# A nanobody against a nucleotidyltransferase-like protein

The target is a nucleotidyltransferase-like protein from *Schleiferia thermophila*.

Target sequence: MIFGISYSIPEVILKLSEINESTALLAGKYHDVQYLCSFFKVKVLYLVGSAARAQHQQGEDFDFLVDFTENNPDERAKLLIALKNQLNSLFNIHIDLYEINDPEVEQPIHHKSEKILIYRK

Starting nanobody, numbered sequentially along the chain: QVQLQESGGGLVQAGGSLRLSCAASGTTISNKTMGWYRQAPGKEREFVATISGDGGAYYADSVKGRFTISRDNAKNTVYLQMNSLKPEDTAVYYCAVKFVRLGFSYYWGQGTQVTVSS

Predicted starting complex, target first:
Amino acid sequence: MIFGISYSIPEVILKLSEINESTALLAGKYHDVQYLCSFFKVKVLYLVGSAARAQHQQGEDFDFLVDFTENNPDERAKLLIALKNQLNSLFNIHIDLYEINDPEVEQPIHHKSEKILIYRK
Amino acid sequence: QVQLQESGGGLVQAGGSLRLSCAASGTTISNKTMGWYRQAPGKEREFVATISGDGGAYYADSVKGRFTISRDNAKNTVYLQMNSLKPEDTAVYYCAVKFVRLGFSYYWGQGTQVTVSS
């Protein structure tokens, strides 16, 4: 326990529910997402893109950035595919899932204000 | 630089079909998420369909079973096959490409008008 801070799943759910429809959908399934993250060795997961900007519409994809505790690149690639498939199945929409260090990902400065922490180990 | 050129719009009677095309230049689309959106007069632009780099297709509930998105990577082109058209499908239809490097933002085409008469 960190001083003055309780781990507050209900507070995370409430905040996600208040931002937009996409984060409300995520809030409704956050226990499943946390289980998947733990199972697939996720170190951190961020929601990004239109959902993080409160612009997401029904049926649009969710965009995530992930970092794994696994250090082997080939094993991380397998984890990435597996996690993407499970999230896709969970939400029944397309999931764009990229590693934080993927060279296709925007430089971090722009992403700071446009990402929402979903999971941290 | 990047250009998305929509074509195939027009006037069609309810129950009819149209096929929209979106030719991209200035970028390759083969590994990118592409989409179709539409905007009716007085309304906000709304999501219609997306197709992922790996070929997975997803649709708004209002068009499922009637619209099909596809891509031809060799022609750098995305299509929207629209069947069983309804007057409420009347809108300007926009092609879009998602750029991960732009914070997962879409770049938009010019749009093509689709009008469905009753």

All structures here are computer models, and their binding effects are predicted rather than measured.

## CDR3 and its neighbours

Against the target, Leu102→His/Gly103→Arg/Phe104→Leu makes for a worse predicted binder. In the starting CDR3, Phe104 lies against target Val48, Asp63, Leu65 and Tyr98, and the backbones of Gly103 and Phe104 hydrogen-bond to target Arg53. The variant cannot be placed reliably, so losing the ring or the flexible glycine is only a possible cause.

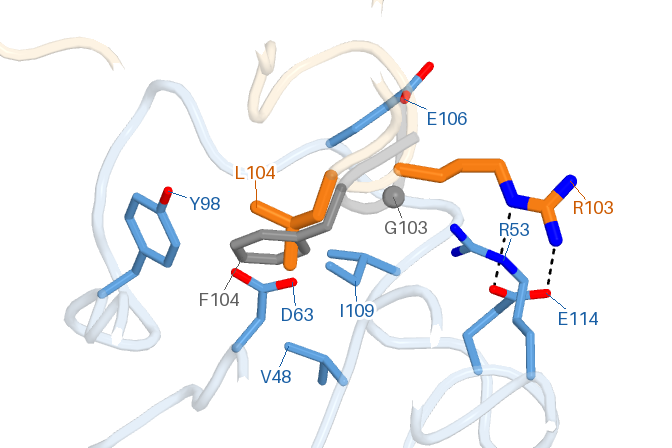
Phe104→Leu and Gly103→Arg near target Val48, Arg53 and Tyr98, with old side chains gray, new ones orange and target residues blue. Dashes in these pictures mark polar contacts in a single prediction; the text follows the consensus of the predictions, so the two can differ.

The Thr33→Arg/Arg101→Lys/Leu102→His/Phe104→Asp variant, again built from the starting sequence, is predicted to be much the weaker binder. Its position on the target is uncertain. The swaps remove the hydrogen bond from CDR1's Thr33 to target Asp96 and put a carboxylate where a ring met a partly hydrophobic, partly acidic surface.

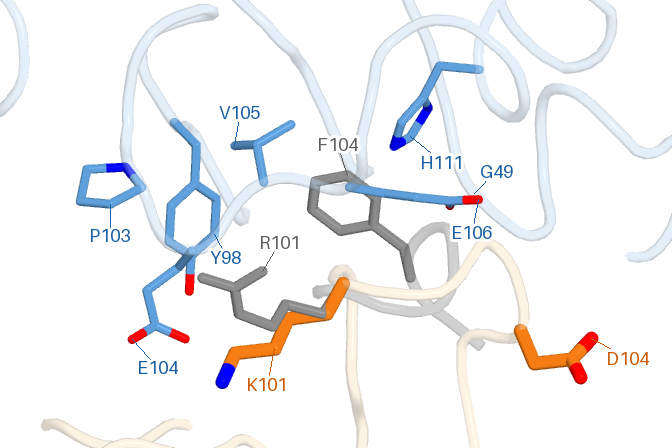
Phe104→Asp and Arg101→Lys, laid onto the earlier pose, near target Tyr98, Pro103 and Glu104.

All told, Thr33→Met/Tyr59→His/Arg101→Ser/Gly103→Ser is expected to bind far more weakly. Methionine cannot replace Thr33's hydroxyl, and serine lacks the reach of Arg101, which touches target Glu104 and hydrogen-bonds to the Pro103 backbone. CDR2's Tyr59 is marginal to the interface. Without a dependable model, the cause stays open.

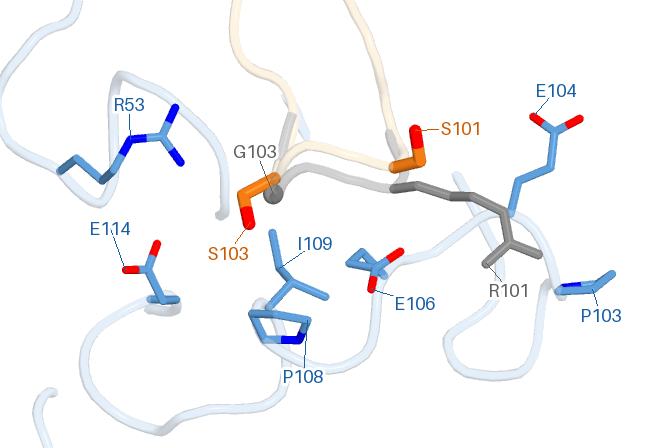
Gly103→Ser and Arg101→Ser near target Arg53, Pro103 and Glu104.

Arg101→His leaves predicted binding about unchanged. Histidine keeps the backbone-to-backbone hydrogen bond with target Glu104, while arginine's other contacts disappear, as does binder Ser105's bond to target Arg53. The main chain seems to matter more than the side chain at this CDR3 position.

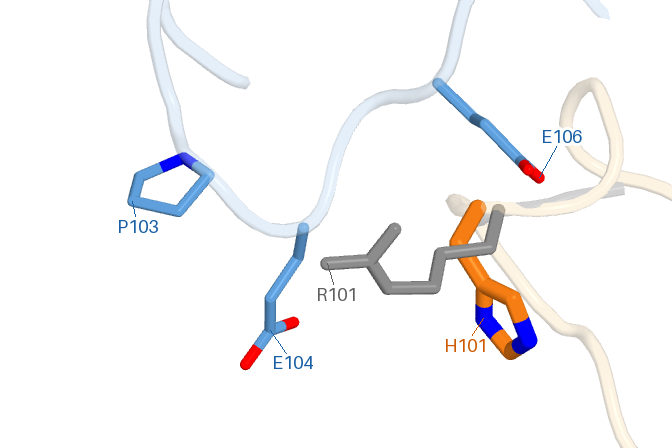
Arg101→His beside target Pro103, Glu104 and Glu106.

The Lys98→Val variant is by far the weaker binder in the prediction, and no convincing complex emerges. In the parent sequence, this CDR3 lysine forms salt bridges with target Asp61, Asp63 and Asp96. Short, uncharged valine can neither reach nor neutralize that cluster, which probably explains the loss.

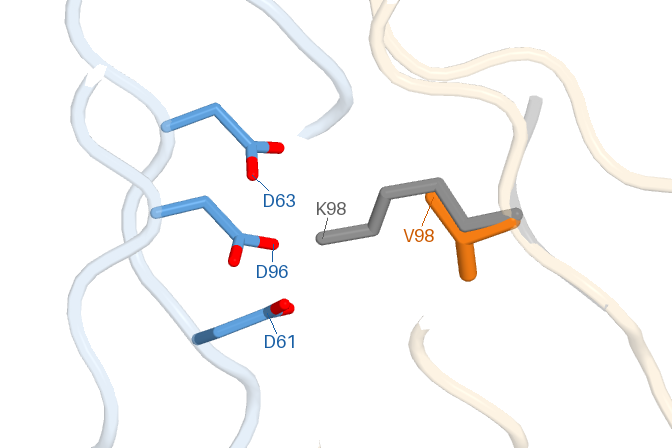
Lys98→Val, laid onto the earlier pose, near target Asp61, Asp63 and Asp96.

Val100→Gly/Leu102→Tyr/Phe104→Trp/Ser105→Gln is also predicted to bind much more weakly. Glycine gives up Val100's contact with target Tyr98, Glu104 and Val105, while tryptophan demands more room than Phe104. A looser, bulkier CDR3 may fit poorly, but the model is too uncertain to show this.

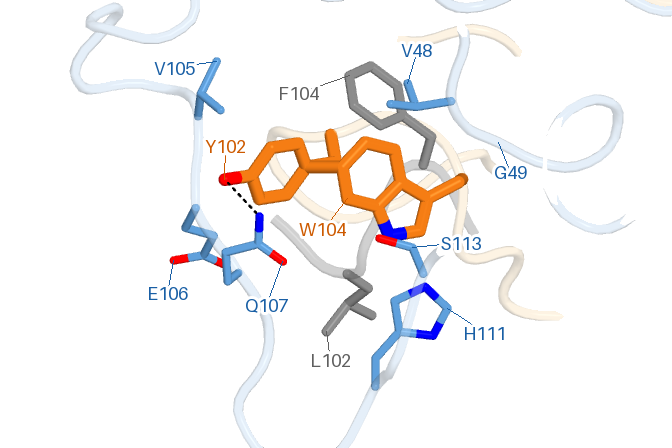
Phe104→Trp and Leu102→Tyr near target Val48, Val105 and Glu106.

## The loops around the target's acidic cluster

Against the target, Asp54→Glu makes for an essentially unchanged predicted binder. Either acid at this CDR2 position forms a salt bridge with target Lys84, so the extra methylene appears to add nothing. The starting sequence remains the parent.

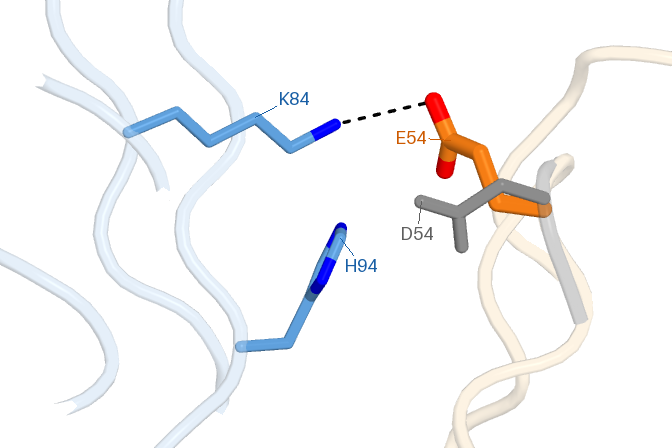
Asp54→Glu near target Lys84 and His94.

The Thr33→Asn/Ser52→His/Gly53→Asp/Val100→Pro variant is the stronger predicted binder and becomes the parent sequence. Asn33 keeps the hydrogen bond to target Asp96 and adds one to target Asp61. His52, in CDR2, also bonds to that Asp61 while still resting against target His94. Binder Asp53 finds no steady partner, and Pro100 retains contact with target Tyr98.

Binder Arg101 now touches target Glu106, whereas the links from Asp54 to target Lys84 and from Ser105 to target Arg53 lapse. Added donors around the acids plausibly help, though no swap can be credited alone.

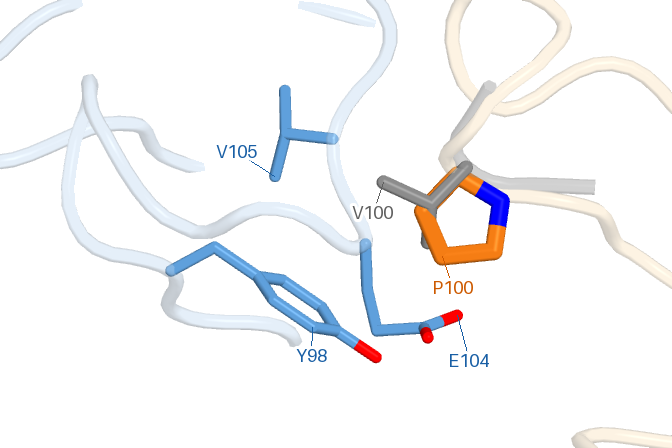
Val100→Pro beside target Tyr98, Glu104 and Val105.

All told, Ser105→Arg is expected to bind more strongly, and it is carried forward. Serine at this CDR3 position only grazes target Arg53. Arginine lies against that residue and reaches a salt bridge with target Glu114. These gains apparently outweigh the nearby like charge and binder Arg101's lost contact with target Glu106.

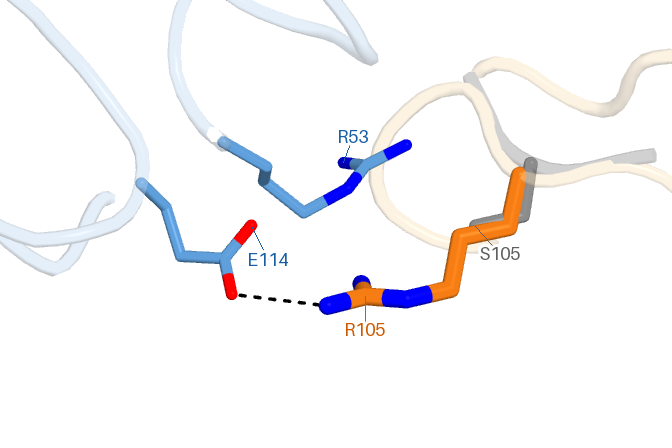
Ser105→Arg with target Arg53 and Glu114.

Lys32→Arg makes little difference to predicted binding and is not kept at this step. The CDR1 lysine has no steady partner, whereas arginine forms a salt bridge with target Glu104. The bridge may simply repay the cost of shedding water and fixing a long side chain.

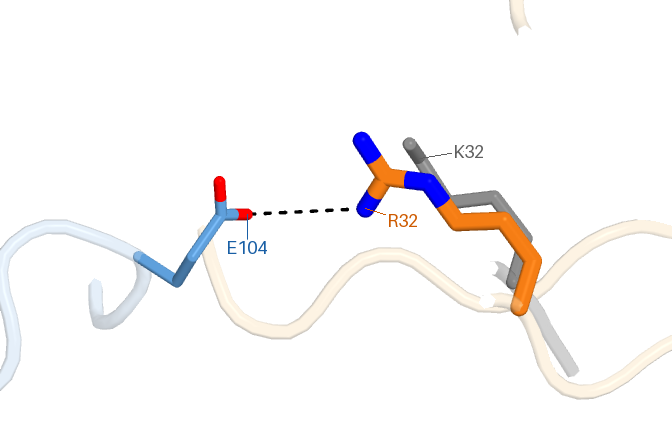
Lys32→Arg near target Glu104.

The His52→Tyr/Asp54→Ser/Pro100→His/Phe104→Asp variant is computed to be much weaker than the parent sequence, with no trustworthy placement. It replaces His52, which bonds to target Asp61, along with the proline and phenylalanine that flank target Tyr98. Aspartate at binder position 104 again accompanies a large loss, although never in isolation.

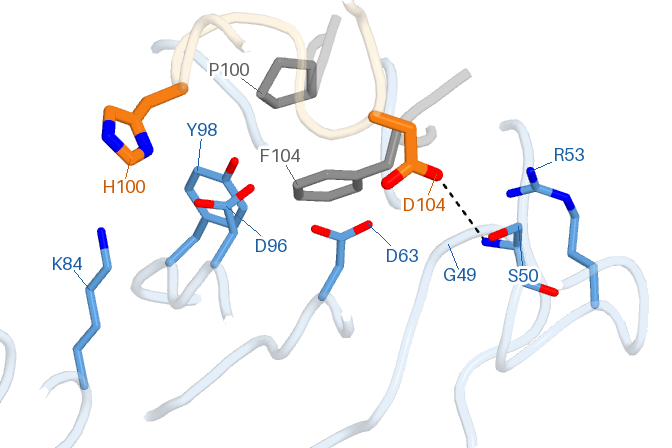
Phe104→Asp and Pro100→His near target Arg53, Asp63 and Tyr98.

## CDR2 and the surrounding contacts

All told, Lys32→Arg/Gly56→Ser/Tyr58→Ala is predicted to bind more strongly and becomes the parent sequence. Arg32 again pairs with target Glu104. In CDR2, Ser56 brushes target His94, while Ala58 gives up tyrosine's contact with that histidine and merely skims target Gly59. Because Arg32 alone was neutral, the gain probably involves the CDR2 swaps, but their contacts do not explain it.

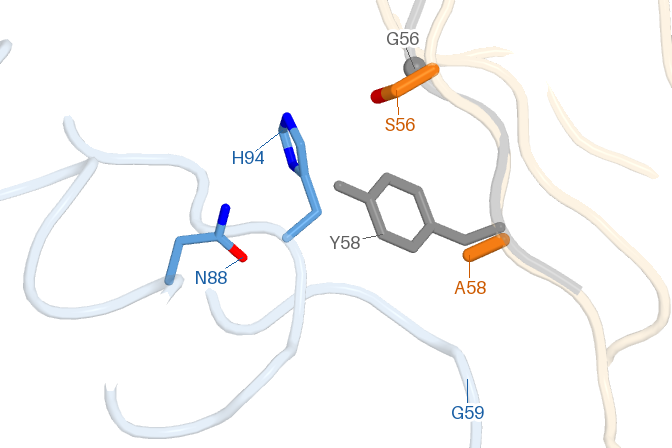
Tyr58→Ala and Gly56→Ser near target Gly59, Asn88 and His94.

Against the target, Tyr59→Gly/Arg101→Trp/Phe104→Tyr makes for a worse predicted binder. Gly59 stays as peripheral as the tyrosine it replaces, and Tyr104 meets the same target residues as phenylalanine. Trp101 leans on target Glu104 but loses the backbone hydrogen bond. That loss, a partly buried hydroxyl or a more flexible CDR2 could each contribute.

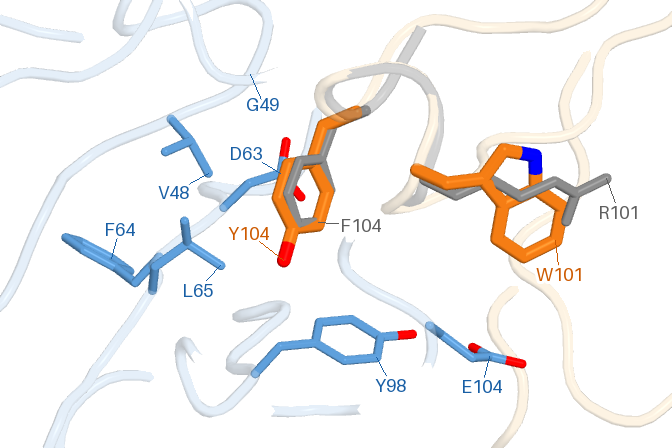
Phe104→Tyr and Arg101→Trp near target Val48, Leu65, Tyr98 and Glu104.

The Arg32→Lys/His52→Ser/Ala58→Tyr/Arg105→Ser variant is much the weaker binder in the prediction. These reversions remove the salt bridges to target Glu104 and Glu114 and the hydrogen bond from position 52 to target Asp61. Tyr58 bonds to target Asn88 and lies along Asn92, Ile93 and His94, and binder Asn33 also engages His94. Broader contact there evidently fails to compensate.

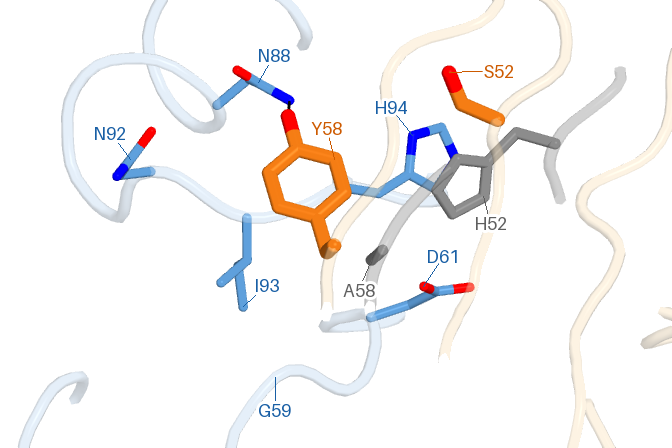
Ala58→Tyr and His52→Ser near target Asp61, Asn88 and His94.

Asn31→Thr is expected to bind about as well as the parent sequence, which stays in place. Neither side chain at this CDR1 position makes lasting contact with the target, consistent with the lack of effect.

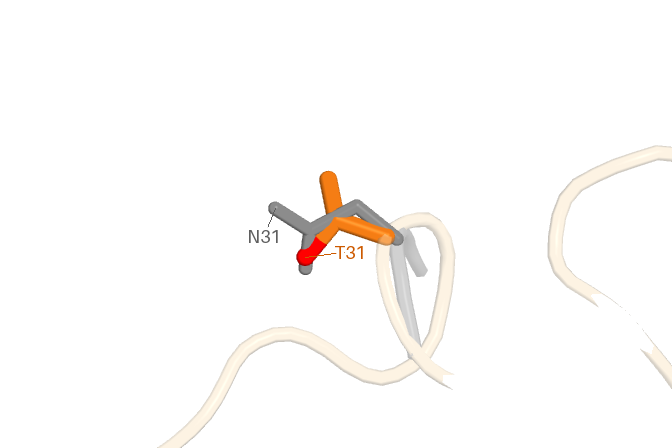
Asn31→Thr, with no target residue close enough to be drawn.

Asp54→Tyr/Tyr59→Trp/Pro100→Ile makes for a worse predicted binder. Tyr54 settles against target His94, which aspartate hardly reached, and Trp59 remains peripheral. Ile100 adds target Glu104 to proline's contacts with Tyr98 and Val105. The contacts do not account for the decline, though proline's rigidity may be missed.

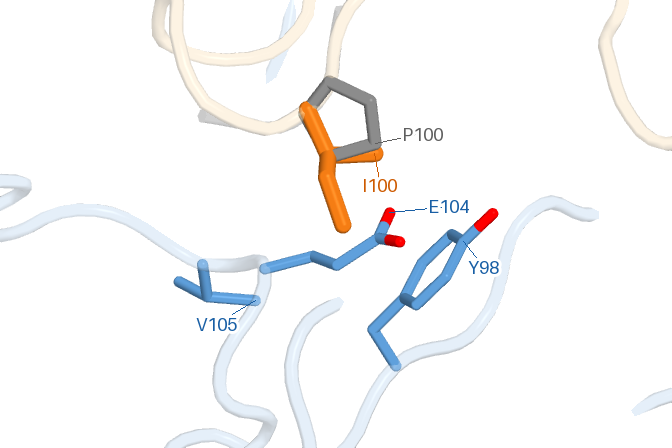
Pro100→Ile beside target Tyr98, Glu104 and Val105.

## The edges of the site

The Thr50→Lys/Ala58→Gln/Tyr59→Gln variant, altered only in CDR2, is computed to be far weaker. Lys50 forms a salt bridge with target Asp61, which threonine scarcely touched, and both Lys50 and Gln58 hydrogen-bond to the backbone of target Gly59. Gln59 makes no steady contact.

Meanwhile, the binder's framework Asp61 loses part of its hold on target Gln58, and binder Asp53 sits close to the like charge of target Asp96. The new bonds seem to come at the expense of the surrounding fit.

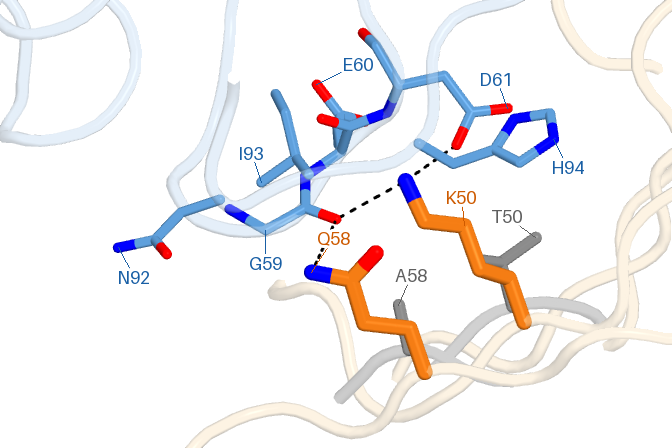
Thr50→Lys and Ala58→Gln near target Gly59, Glu60 and Asp61.

All told, Arg105→Asp is predicted to bind no differently and is not adopted. Aspartate still lies against target Arg53 and forms a salt bridge with it, in place of arginine's bridge to target Glu114. Binder Phe47 and Tyr59 also gain contact with target Gln58. Either charge appears to suit this CDR3 position, since each finds a partner.

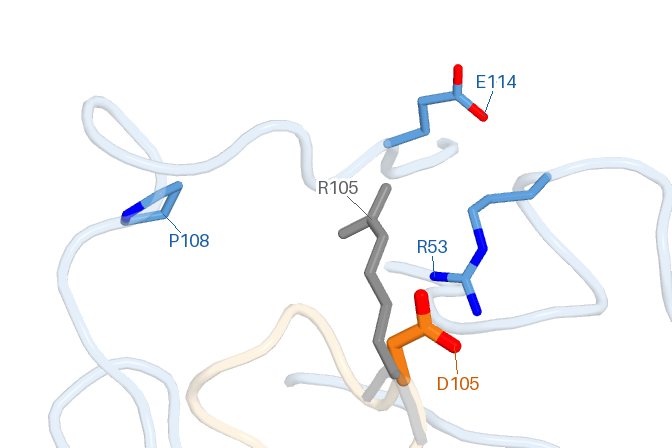
Arg105→Asp with target Arg53 and Glu114.

## The interface as a whole

The best design carries Lys32→Arg/Thr33→Asn/Ser52→His/Gly53→Asp/Gly56→Ser/Tyr58→Ala/Val100→Pro/Ser105→Arg. Its interface is modelled with confidence, and it is predicted to bind far better than the starting nanobody.

Final sequence: QVQLQESGGGLVQAGGSLRLSCAASGTTISNRNMGWYRQAPGKEREFVATIHDDGSAAYADSVKGRFTISRDNAKNTVYLQMNSLKPEDTAVYYCAVKFPRLGFRYYWGQGTQVTVSS

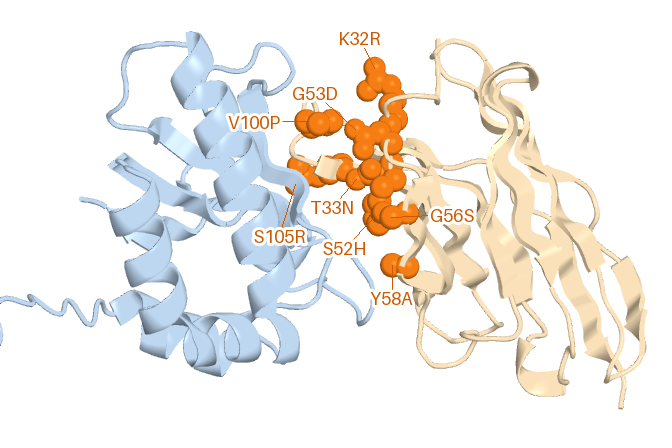
The final complex, with the target pale blue, the binder pale orange and side chains that differ from the start as orange spheres.

The predictions favor a lysine at binder position 98, facing target Asp61, Asp63 and Asp96, supported by hydrogen-bond donors such as Asn33 and His52. They favor Phe104 and a compact Pro100 against the surface around target Tyr98, although these positions were only changed alongside others. Position 105 suits a charged side chain that pairs with target Arg53 or Glu114.

The favored models also keep the backbone hydrogen bonds from binder Arg101 to target Glu104 and from Gly103 to target Arg53. Framework Tyr37, Arg45, Phe47 and Asp61 hold the target loop from Gln57 to Glu60, and Ala58 is sufficient nearby in CDR2. Binder positions 31, 32, 54 and 101 each tolerate the single swap tried.

The predictions argue most clearly against removing Lys98, and more tentatively against an acid at position 104 or long side chains crowding positions 50 and 58. They give no reason to add salt bridges or bulk for their own sake, especially where the existing fit is disturbed.